# Reshaping an antibody interface against ParB

The starting design is an antibody Fv with no dependable predicted position on its target, the chromosome partitioning protein ParB from Alphaproteobacteria, of which this may be a single domain. Every structure and outcome here is computed, and nothing about binding has been measured.

Target: MMNEVLVRLDEIYVPVKLRKTLDEAEIEKIAESVMAEEAQRPVQVRQGKGRYVLISGLNQLEAVRALGEDTIQALIVQARRT

Starting design: VH: QVQLQESGPGLVKPSETLSLTCTVSGGSISSGIAYWGWIRQPPGKGLEWIGSIHFTGSTNYNPSLKSRVTISVDTSKNQFSLKMNSMTAADTAVYYCARIIFLHVYVDGSSIGPYINYWGQGTLVTVSS VL: QSALTQPPSVSGAPGQRVAISCTGSSANIGAGNAVHWYQQLPRTAPKLLIYGNDLRSSGVPDRFSGSQSGTSASLVITGLQPEDEADYFCQSYDSSLNANVFGTGTKVTVL

A model of the two together, with the target as the first chain:
Amino acid sequence: MMNEVLVRLDEIYVPVKLRKTLDEAEIEKIAESVMAEEAQRPVQVRQGKGRYVLISGLNQLEAVRALGEDTIQALIVQARRT
Amino acid sequence: QVQLQESGPGLVKPSETLSLTCTVSGGSISSGIAYWGWIRQPPGKGLEWIGSIHFTGSTNYNPSLKSRVTISVDTSKNQFSLKMNSMTAADTAVYYCARIIFLHVYVDGSSIGPYINYWGQGTLVTVSS
Amino acid sequence: QSALTQPPSVSGAPGQRVAISCTGSSANIGAGNAVHWYQQLPRTAPKLLIYGNDLRSSGVPDRFSGSQSGTSASLVITGLQPEDEADYFCQSYDSSLNANVFGTGTKVTVL
Repeated sequence: MMNEVLVRLDEIYVPVKLRKTLDEAEIEKIAESVMAEEAQRPVQVRQGKGRYVLISGLNQLEAVRALGEDTIQALIVQARRT
Repeated sequence: QVQLQESGPGLVKPSETLSLTCTVSGGSISSGIAYWGWIRQPPGKGLEWIGSIHFTGSTNYNPSLKSRVTISVDTSKNQFSLKMNSMTAADTAVYYCARIIFLHVYVDGSSIGPYINYWGQGTLVTVSS
Repeated sequence: QSALTQPPSVSGAPGQRVAISCTGSSANIGAGNAVHWYQQLPRTAPKLLIYGNDLRSSGVPDRFSGSQSGTSASLVITGLQPEDEADYFCQSYDSSLNANVFGTGTKVTVL
């Protein structure tokens, strides 16, 4: 089982390619789940130069940020293997 | 799906206070990501943001109107309201209630920021003797 | 007044391309705040068309597109159709005023 860690939101870079995955309805659903204190799935990030790079979970990131949180649960994954 | 409906008087006398209510249906006013706002449009003219409120009671007002505007929320009725004091003929406009989404994430180096994803139908308010 | 500036009107024939500019300042678009676009059909409330500079709202045809550069943004309509005749407003956040600001509005006429 990979370890979940808390990562600061301002240390996560969002690649342009993830922009199209933004879904307002899903963000609202996640925000309601967070406010109800339900278990949340971690976002996936990889280590980048100076910042983490978001691999998946843009709608989760947006929901947490919109609620004013400073950190998010993340799985640090390896970049695609060479 | 969220729907917004304005209610209140269509005619207001000069110097009196406008009072409008917006009823939210198809969703909860207690959404953590939504702000509830008022926008107006004088006949044949552009749009002016009046202000917004979070369900927690936190408000933000247009600086040019702030001295005479109060926005409030009633979560038990799923409603929010506008009061605007000292009405004049220049305040004649269609008044819209709105659901405003604030997204903080920086996509491609830009903050998305606040945008309006649902508008009410609008209600004409005429200020006349 | 801290409005975003738009041309008062643009026109085109059916099938043509029109572009609507939205010019702001370093306090709003130039501060990195995204631009959103609303379409207002005659005698109706506005509706969201584009948000976050270039993301189409649900149900918006792909002939509508948005972009941003520097302190300005643009809405482009390709394949212009009669039902596109409407007023179009841009909107952004002004960081110095802590306020939402709208563009002056553009009437699109289909010839």

Numbering runs sequentially along each chain, without an antibody scheme. H: and L: mark the binder's heavy and light chains, and unprefixed residues belong to ParB. Each round makes swaps in the parent sequence, the best design so far.

Round 1. Lysine goes in place of H:Phe102, and proline in place of both H:His104 and H:Val105, all in CDR-H3 and without assignable contacts. The variant is inferior by the score and is dropped. It too lacks a reliable pose, so contacts cannot explain the result.

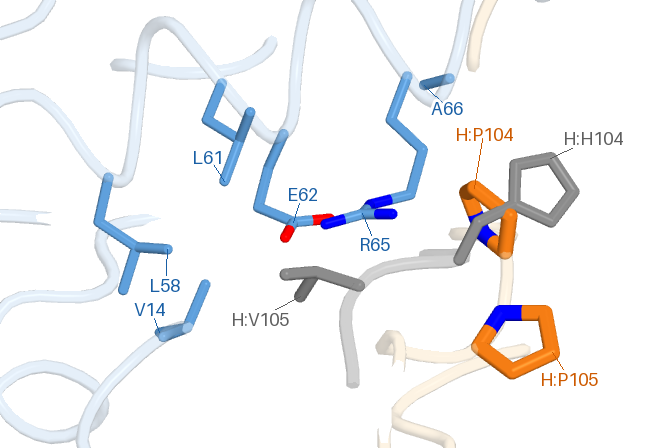
Prolines at H:104 and H:105 near Leu61, Glu62 and Arg65, with old side chains gray, new ones orange and target residues blue. Throughout, dashed lines are the polar contacts of just the one model drawn; only those that persist from model to model count as bonds in the text.

Round 2. The only swap is lysine in place of H:Arg99, at the base of CDR-H3, whose partners are likewise undefined. By the score it is superior, and it becomes the parent sequence. The Fv now settles on the target, with H:Lys99 forming a salt bridge to Glu28 on a helix. Both side chains are positive, so the smaller amine probably fits here better than arginine's broad guanidinium.

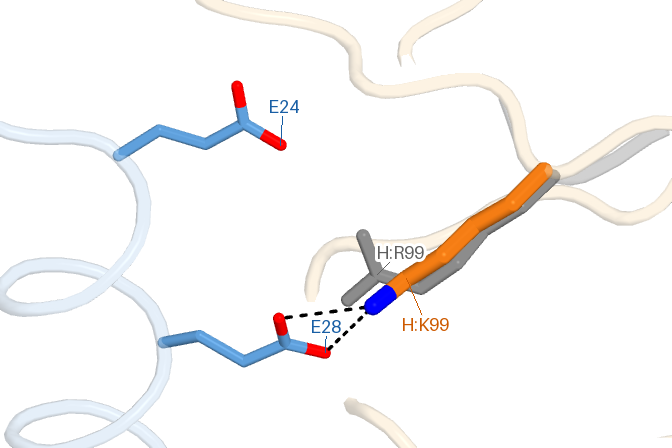
Lysine in place of H:Arg99, with Glu24 and Glu28.

Round 3. This round puts glycine in place of H:Ile33, glutamate in place of H:Asp108 and tryptophan in place of L:Leu55. The CDR-H1 isoleucine rests against Ile27, Glu28 and Ala66, the aspartate against Val16, and the CDR-L2 leucine against Lys20. The result is far inferior, and the parent stays. No clear pose survives. Stripping away the isoleucine's nonpolar bulk is a plausible cause, though the other swaps may contribute.

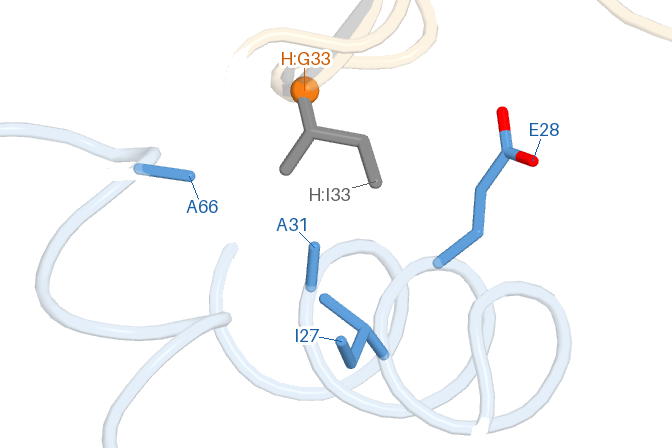
Glycine in place of H:Ile33, laid onto the earlier pose beside Ile27, Glu28 and Ala66.

Round 4. Leucine goes in place of H:Ser30, which grazes Met35; threonine in place of H:Ile33, which lies against Ile27, Glu28 and Ala66; and phenylalanine in place of H:Tyr106, which brushes Val14. Far inferior by the score, this variant is discarded. Its placement becomes uncertain. Threonine keeps isoleucine's branching but is smaller and polar, which may suit this largely nonpolar patch poorly.

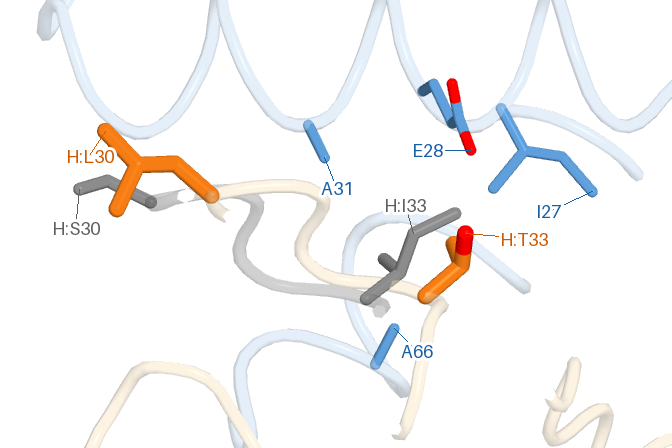
Threonine at H:33 and leucine at H:30, with Ile27, Glu28, Ala31 and Ala66.

Round 5. Here we have leucine in place of H:Asp108, and tyrosine in place of both H:Ile112 and L:Asp54. The old residues respectively contact Val16, skim Leu22 and form a salt bridge with Arg19. The variant proves far inferior, leaving the parent unchanged. The pose is again unresolved. Removing acidic groups, particularly the partner of Arg19, may be responsible.

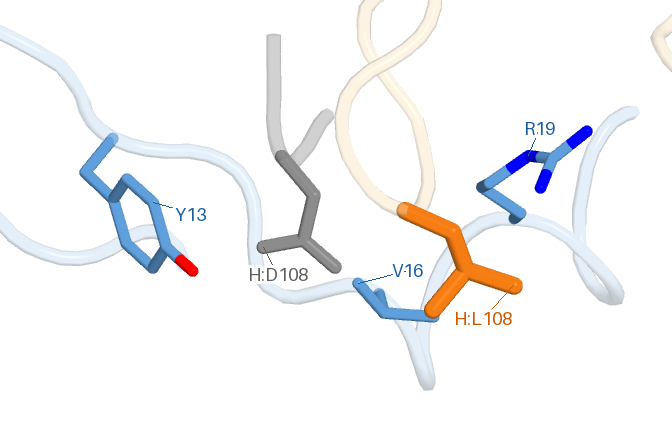
Leucine in place of H:Asp108, laid onto the earlier pose with Tyr13, Val16 and Arg19.

Round 6. Isoleucine goes in place of H:Tyr106, at the edge of Val14, and aspartate in place of L:Gly52, whose backbone hydrogen-bonds to Arg19. The pair is inferior by the score and is not kept. An acid near arginine looks attractive, but no trustworthy pose emerges. Perhaps a side chain here obstructs the backbone's approach, though the swaps cannot be separated.

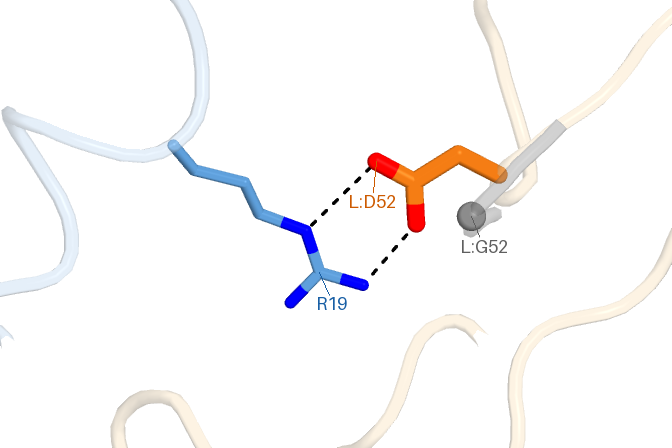
Aspartate in place of L:Gly52, beside Arg19.

Round 7. The swaps are histidine in place of H:Tyr106 and phenylalanine in place of the framework residue L:Tyr51, which lightly touch Val14 and Leu22 respectively. This design is superior and becomes the parent. The histidine still only brushes Val14, and the phenylalanine has no consistent partner. Elsewhere, H:Leu103 gains contact with Glu62, and H:Val105 with Leu61 and Arg65, suggesting an indirect benefit through the seating of CDR-H3.

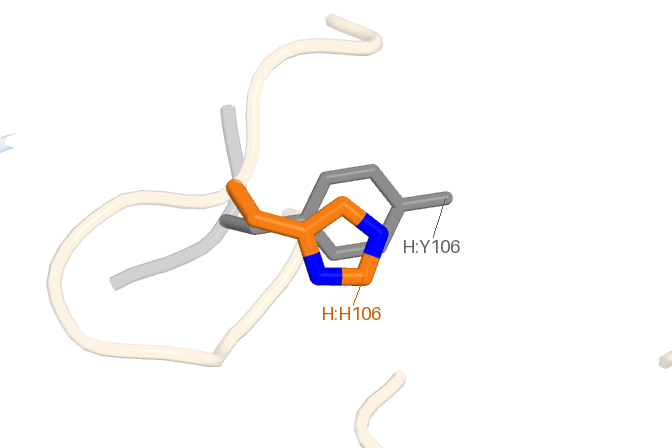
Histidine in place of H:Tyr106, with no target residue near enough to draw.

Round 8. Tryptophan goes in place of H:Gly32, glutamate in place of H:Asp108 and lysine in place of L:Phe51. The glycine just reaches Met35, Ala66 and Leu67, while the phenylalanine is unengaged. The aspartate hydrogen-bonds to Tyr13, pairs backbones with Val14 and contacts Val16. The score rates the combination superior, and all three swaps carry forward. H:Trp32 covers Ala31, Met35 and Leu67, L:Lys51 forms a salt bridge with Glu24, and H:Glu108 keeps the Tyr13 bond while lying against Tyr13 and Val16. H:Ile33 trades Ala66 for Glu24, and H:Val105 trades Leu61 for Val14. Nonpolar burial and the new charge pair may both help.

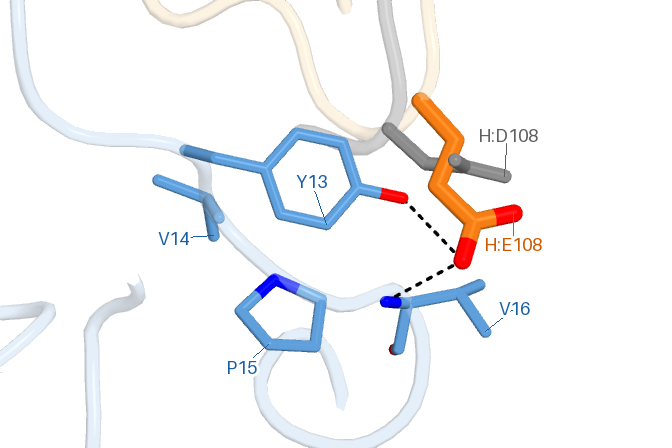
Glutamate in place of H:Asp108, alongside Tyr13, Val14, Pro15 and Val16.

Round 9. Phenylalanine stands in place of H:Tyr35, a CDR-H1 residue with no persistent target contact. The score is essentially level, and the parent is retained. Phenylalanine finds no partner either, so the hydroxyl seems to matter little.

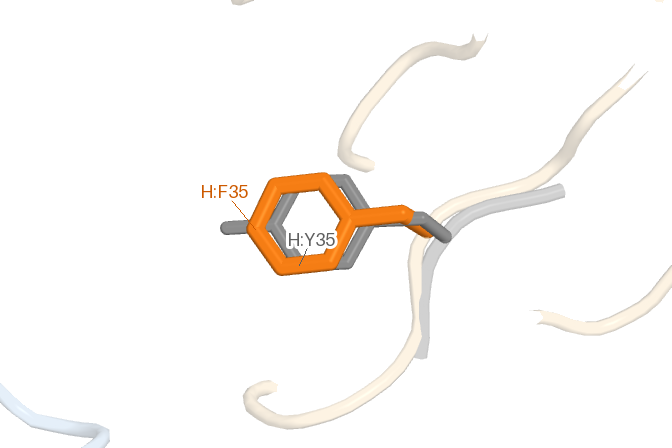
Phenylalanine in place of H:Tyr35, with no target residue within drawing range.

Round 10. Asparagine goes in place of H:Lys99, the salt-bridge partner of Glu28, and tryptophan in place of H:Ile112, which now leans on Arg19. The outcome is far inferior, and neither swap is kept. The new tryptophan reaches Arg19 and Leu22, and H:Trp32 gains a backbone hydrogen bond to Glu28. However, the salt bridge disappears, as does the packing of H:Ser31 and H:Ile33 against Glu28 and of H:Ile101 against Glu24. A short, neutral asparagine probably cannot anchor this acidic helix.

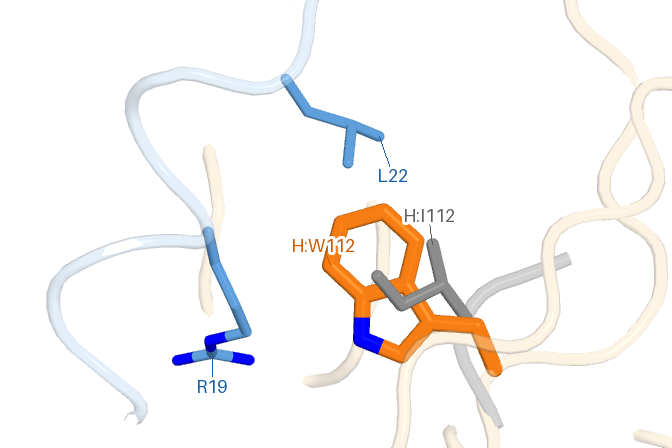
Tryptophan in place of H:Ile112, with Arg19 and Leu22.

Round 11. This round has isoleucine in place of H:Ser31, threonine in place of H:Val107 and phenylalanine in place of L:Gly52. The serine hydrogen-bonds to Glu28, the valine nestles among Val14, Val16 and Arg19, and the glycine backbone bonds to Arg19. By the score the variant is far inferior, so the parent stands. Isoleucine merely touches Glu28, threonine keeps only the valines, and phenylalanine meets Leu22 instead of Arg19. H:Trp32 and H:Ile33 gain backbone bonds to Glu28, but the H:Lys99 salt bridge breaks. The losses at Arg19 and Glu28 likely outweigh the gains.

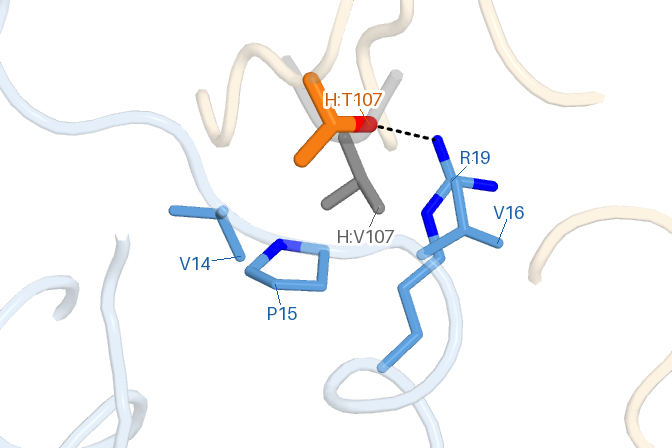
Threonine in place of H:Val107, near Val14, Pro15, Val16 and Arg19.

Round 12. Leucine goes in place of H:Trp32, which covers Ala31, Met35 and Leu67; phenylalanine in place of H:Leu103, now against Leu22; and asparagine in place of L:Leu55, against Arg19 and Lys20. The set is inferior and is left behind. Phenylalanine adds Glu24, Ile27 and Glu62, and H:His104 engages Glu62 and Ala66. But H:Leu32 misses Met35, and Arg19 loses both its contact with L:55 and its salt bridge to L:Asp54. The added CDR-H3 contacts apparently do not compensate.

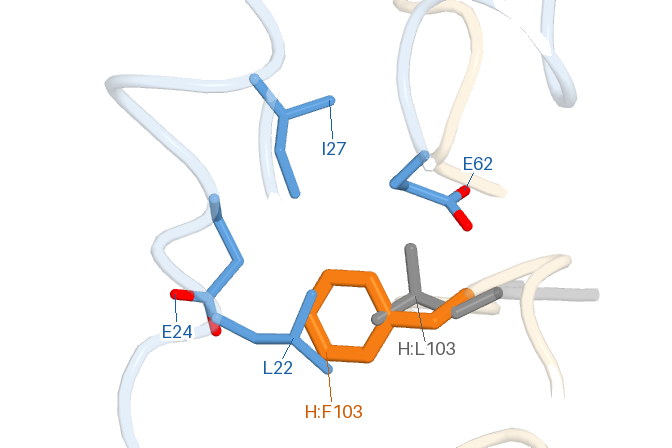
Phenylalanine in place of H:Leu103, among Leu22, Glu24, Ile27 and Glu62.

Round 13. The single swap is arginine in place of H:Ile33, which sits against Glu24, Ile27 and Glu28. It is far inferior by the score and is rejected. The Fv no longer has a well-defined position. Despite the neighbouring acids, this site seems to need a compact nonpolar side chain, consistent with the glycine and threonine variants.

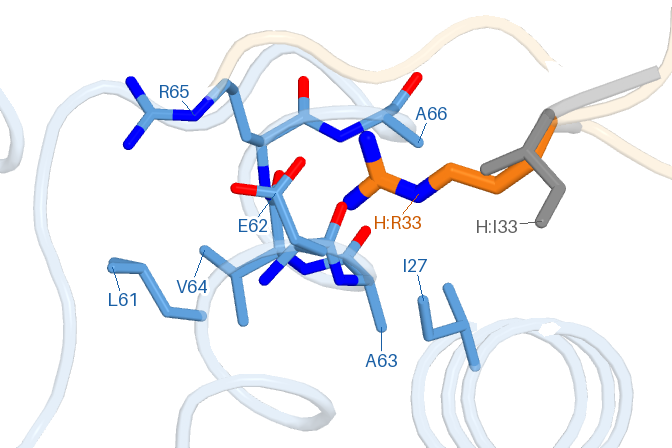
Arginine in place of H:Ile33, laid onto the earlier pose near Ile27, Glu62, Arg65 and Ala66.

Round 14. Arginine goes in place of H:Ser31, isoleucine in place of H:Val105 and leucine in place of H:Tyr115. The serine and tyrosine hydrogen-bond to Glu28 and Glu24 respectively, and the valine contacts Val14, Glu62 and Arg65. The variant roughly ties with the parent, which stays. Arginine forms salt bridges with Glu28 and Glu32, and isoleucine meets Leu22 and Glu62. Leucine touches Glu24 without a hydrogen bond, while H:Ile33 and H:Ile101 release that residue. Gains and losses along the helix may cancel.

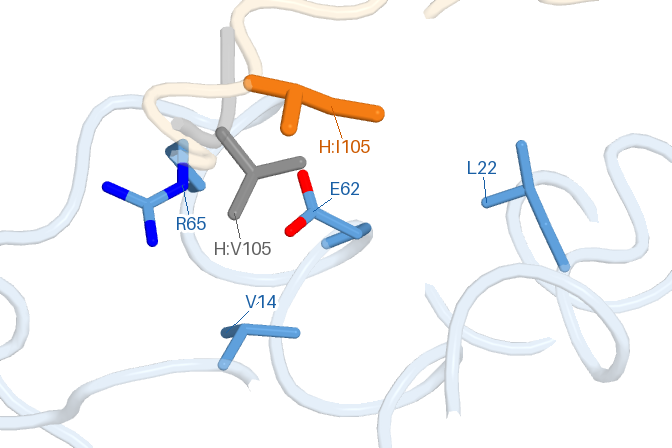
Isoleucine in place of H:Val105, with Val14, Leu22, Glu62 and Arg65.

Round 15. The swaps are isoleucine in place of H:Val105, and tryptophan in place of both H:Gly113 and H:Tyr115. The valine contacts Val14, Glu62 and Arg65, the glycine has no regular partner, and the tyrosine bonds to Glu24. Superior by the score, the variant is adopted. H:Ile105 meets Leu22 and Glu62, H:Trp115 lies against Glu24, and H:Trp113 makes no lasting target contact. H:Leu103 moves from Leu22 to Ile27, and H:Glu108 gains a backbone pairing with Val14 and contact with Pro15. The tryptophans may help shape CDR-H3, but no swap is isolated.

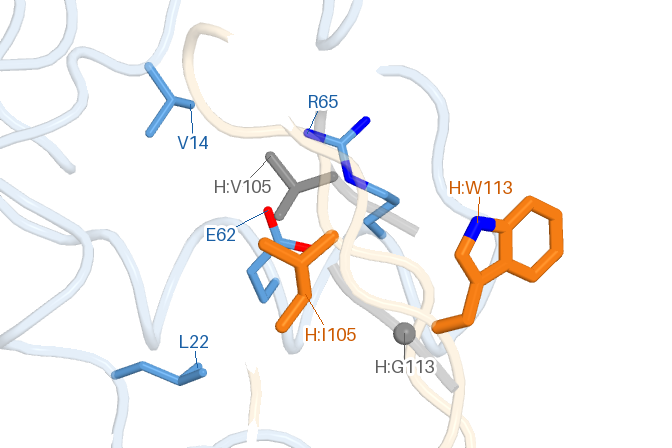
Isoleucine at H:105 and tryptophan at H:113, with Val14, Leu22, Glu62 and Arg65.

The round 15 design is the best overall, combining the swaps of rounds 2, 7, 8 and 15. It is far superior to the start by the score, and its interface is predicted with confidence.

Final design: VH: QVQLQESGPGLVKPSETLSLTCTVSGGSISSWIAYWGWIRQPPGKGLEWIGSIHFTGSTNYNPSLKSRVTISVDTSKNQFSLKMNSMTAADTAVYYCAKIIFLHIHVEGSSIWPWINYWGQGTLVTVSS VL: QSALTQPPSVSGAPGQRVAISCTGSSANIGAGNAVHWYQQLPRTAPKLLIKGNDLRSSGVPDRFSGSQSGTSASLVITGLQPEDEADYFCQSYDSSLNANVFGTGTKVTVL

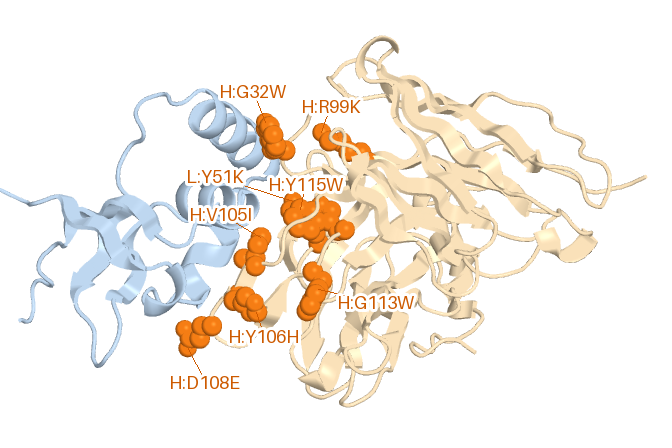
The whole final complex, with the target pale blue, the binder pale orange and side chains that differ from the start as orange spheres.

Against this target, the predictions favor matching charges at particular sites: lysine at H:99 for Glu28, lysine at L:51 for Glu24 and aspartate at L:54 for Arg19. Only the first has its benefit shown by a lone swap. Hydrogen bonds support these pairs, from H:Ser31 to Glu28 and from H:Ser110 and the L:Gly52 backbone to Arg19.

They also favor nonpolar cover on the helices, with a large aromatic at H:32 over Ala31, Met35 and Leu67, isoleucine at H:33 against Ile27, and hydrophobic side chains at H:101, H:103, H:105 and H:115. The target loop from Tyr13 to Val16 is met by valine at H:107 and an acidic, hydrogen-bonding residue at H:108.

The modelled results argue against shrinking H:Ile33 or making it polar or charged, and, less directly, against neutralizing H:Lys99 or adding a side chain at L:52. New contacts elsewhere rescue no variant that gives up the salt bridge to Glu28 or Arg19.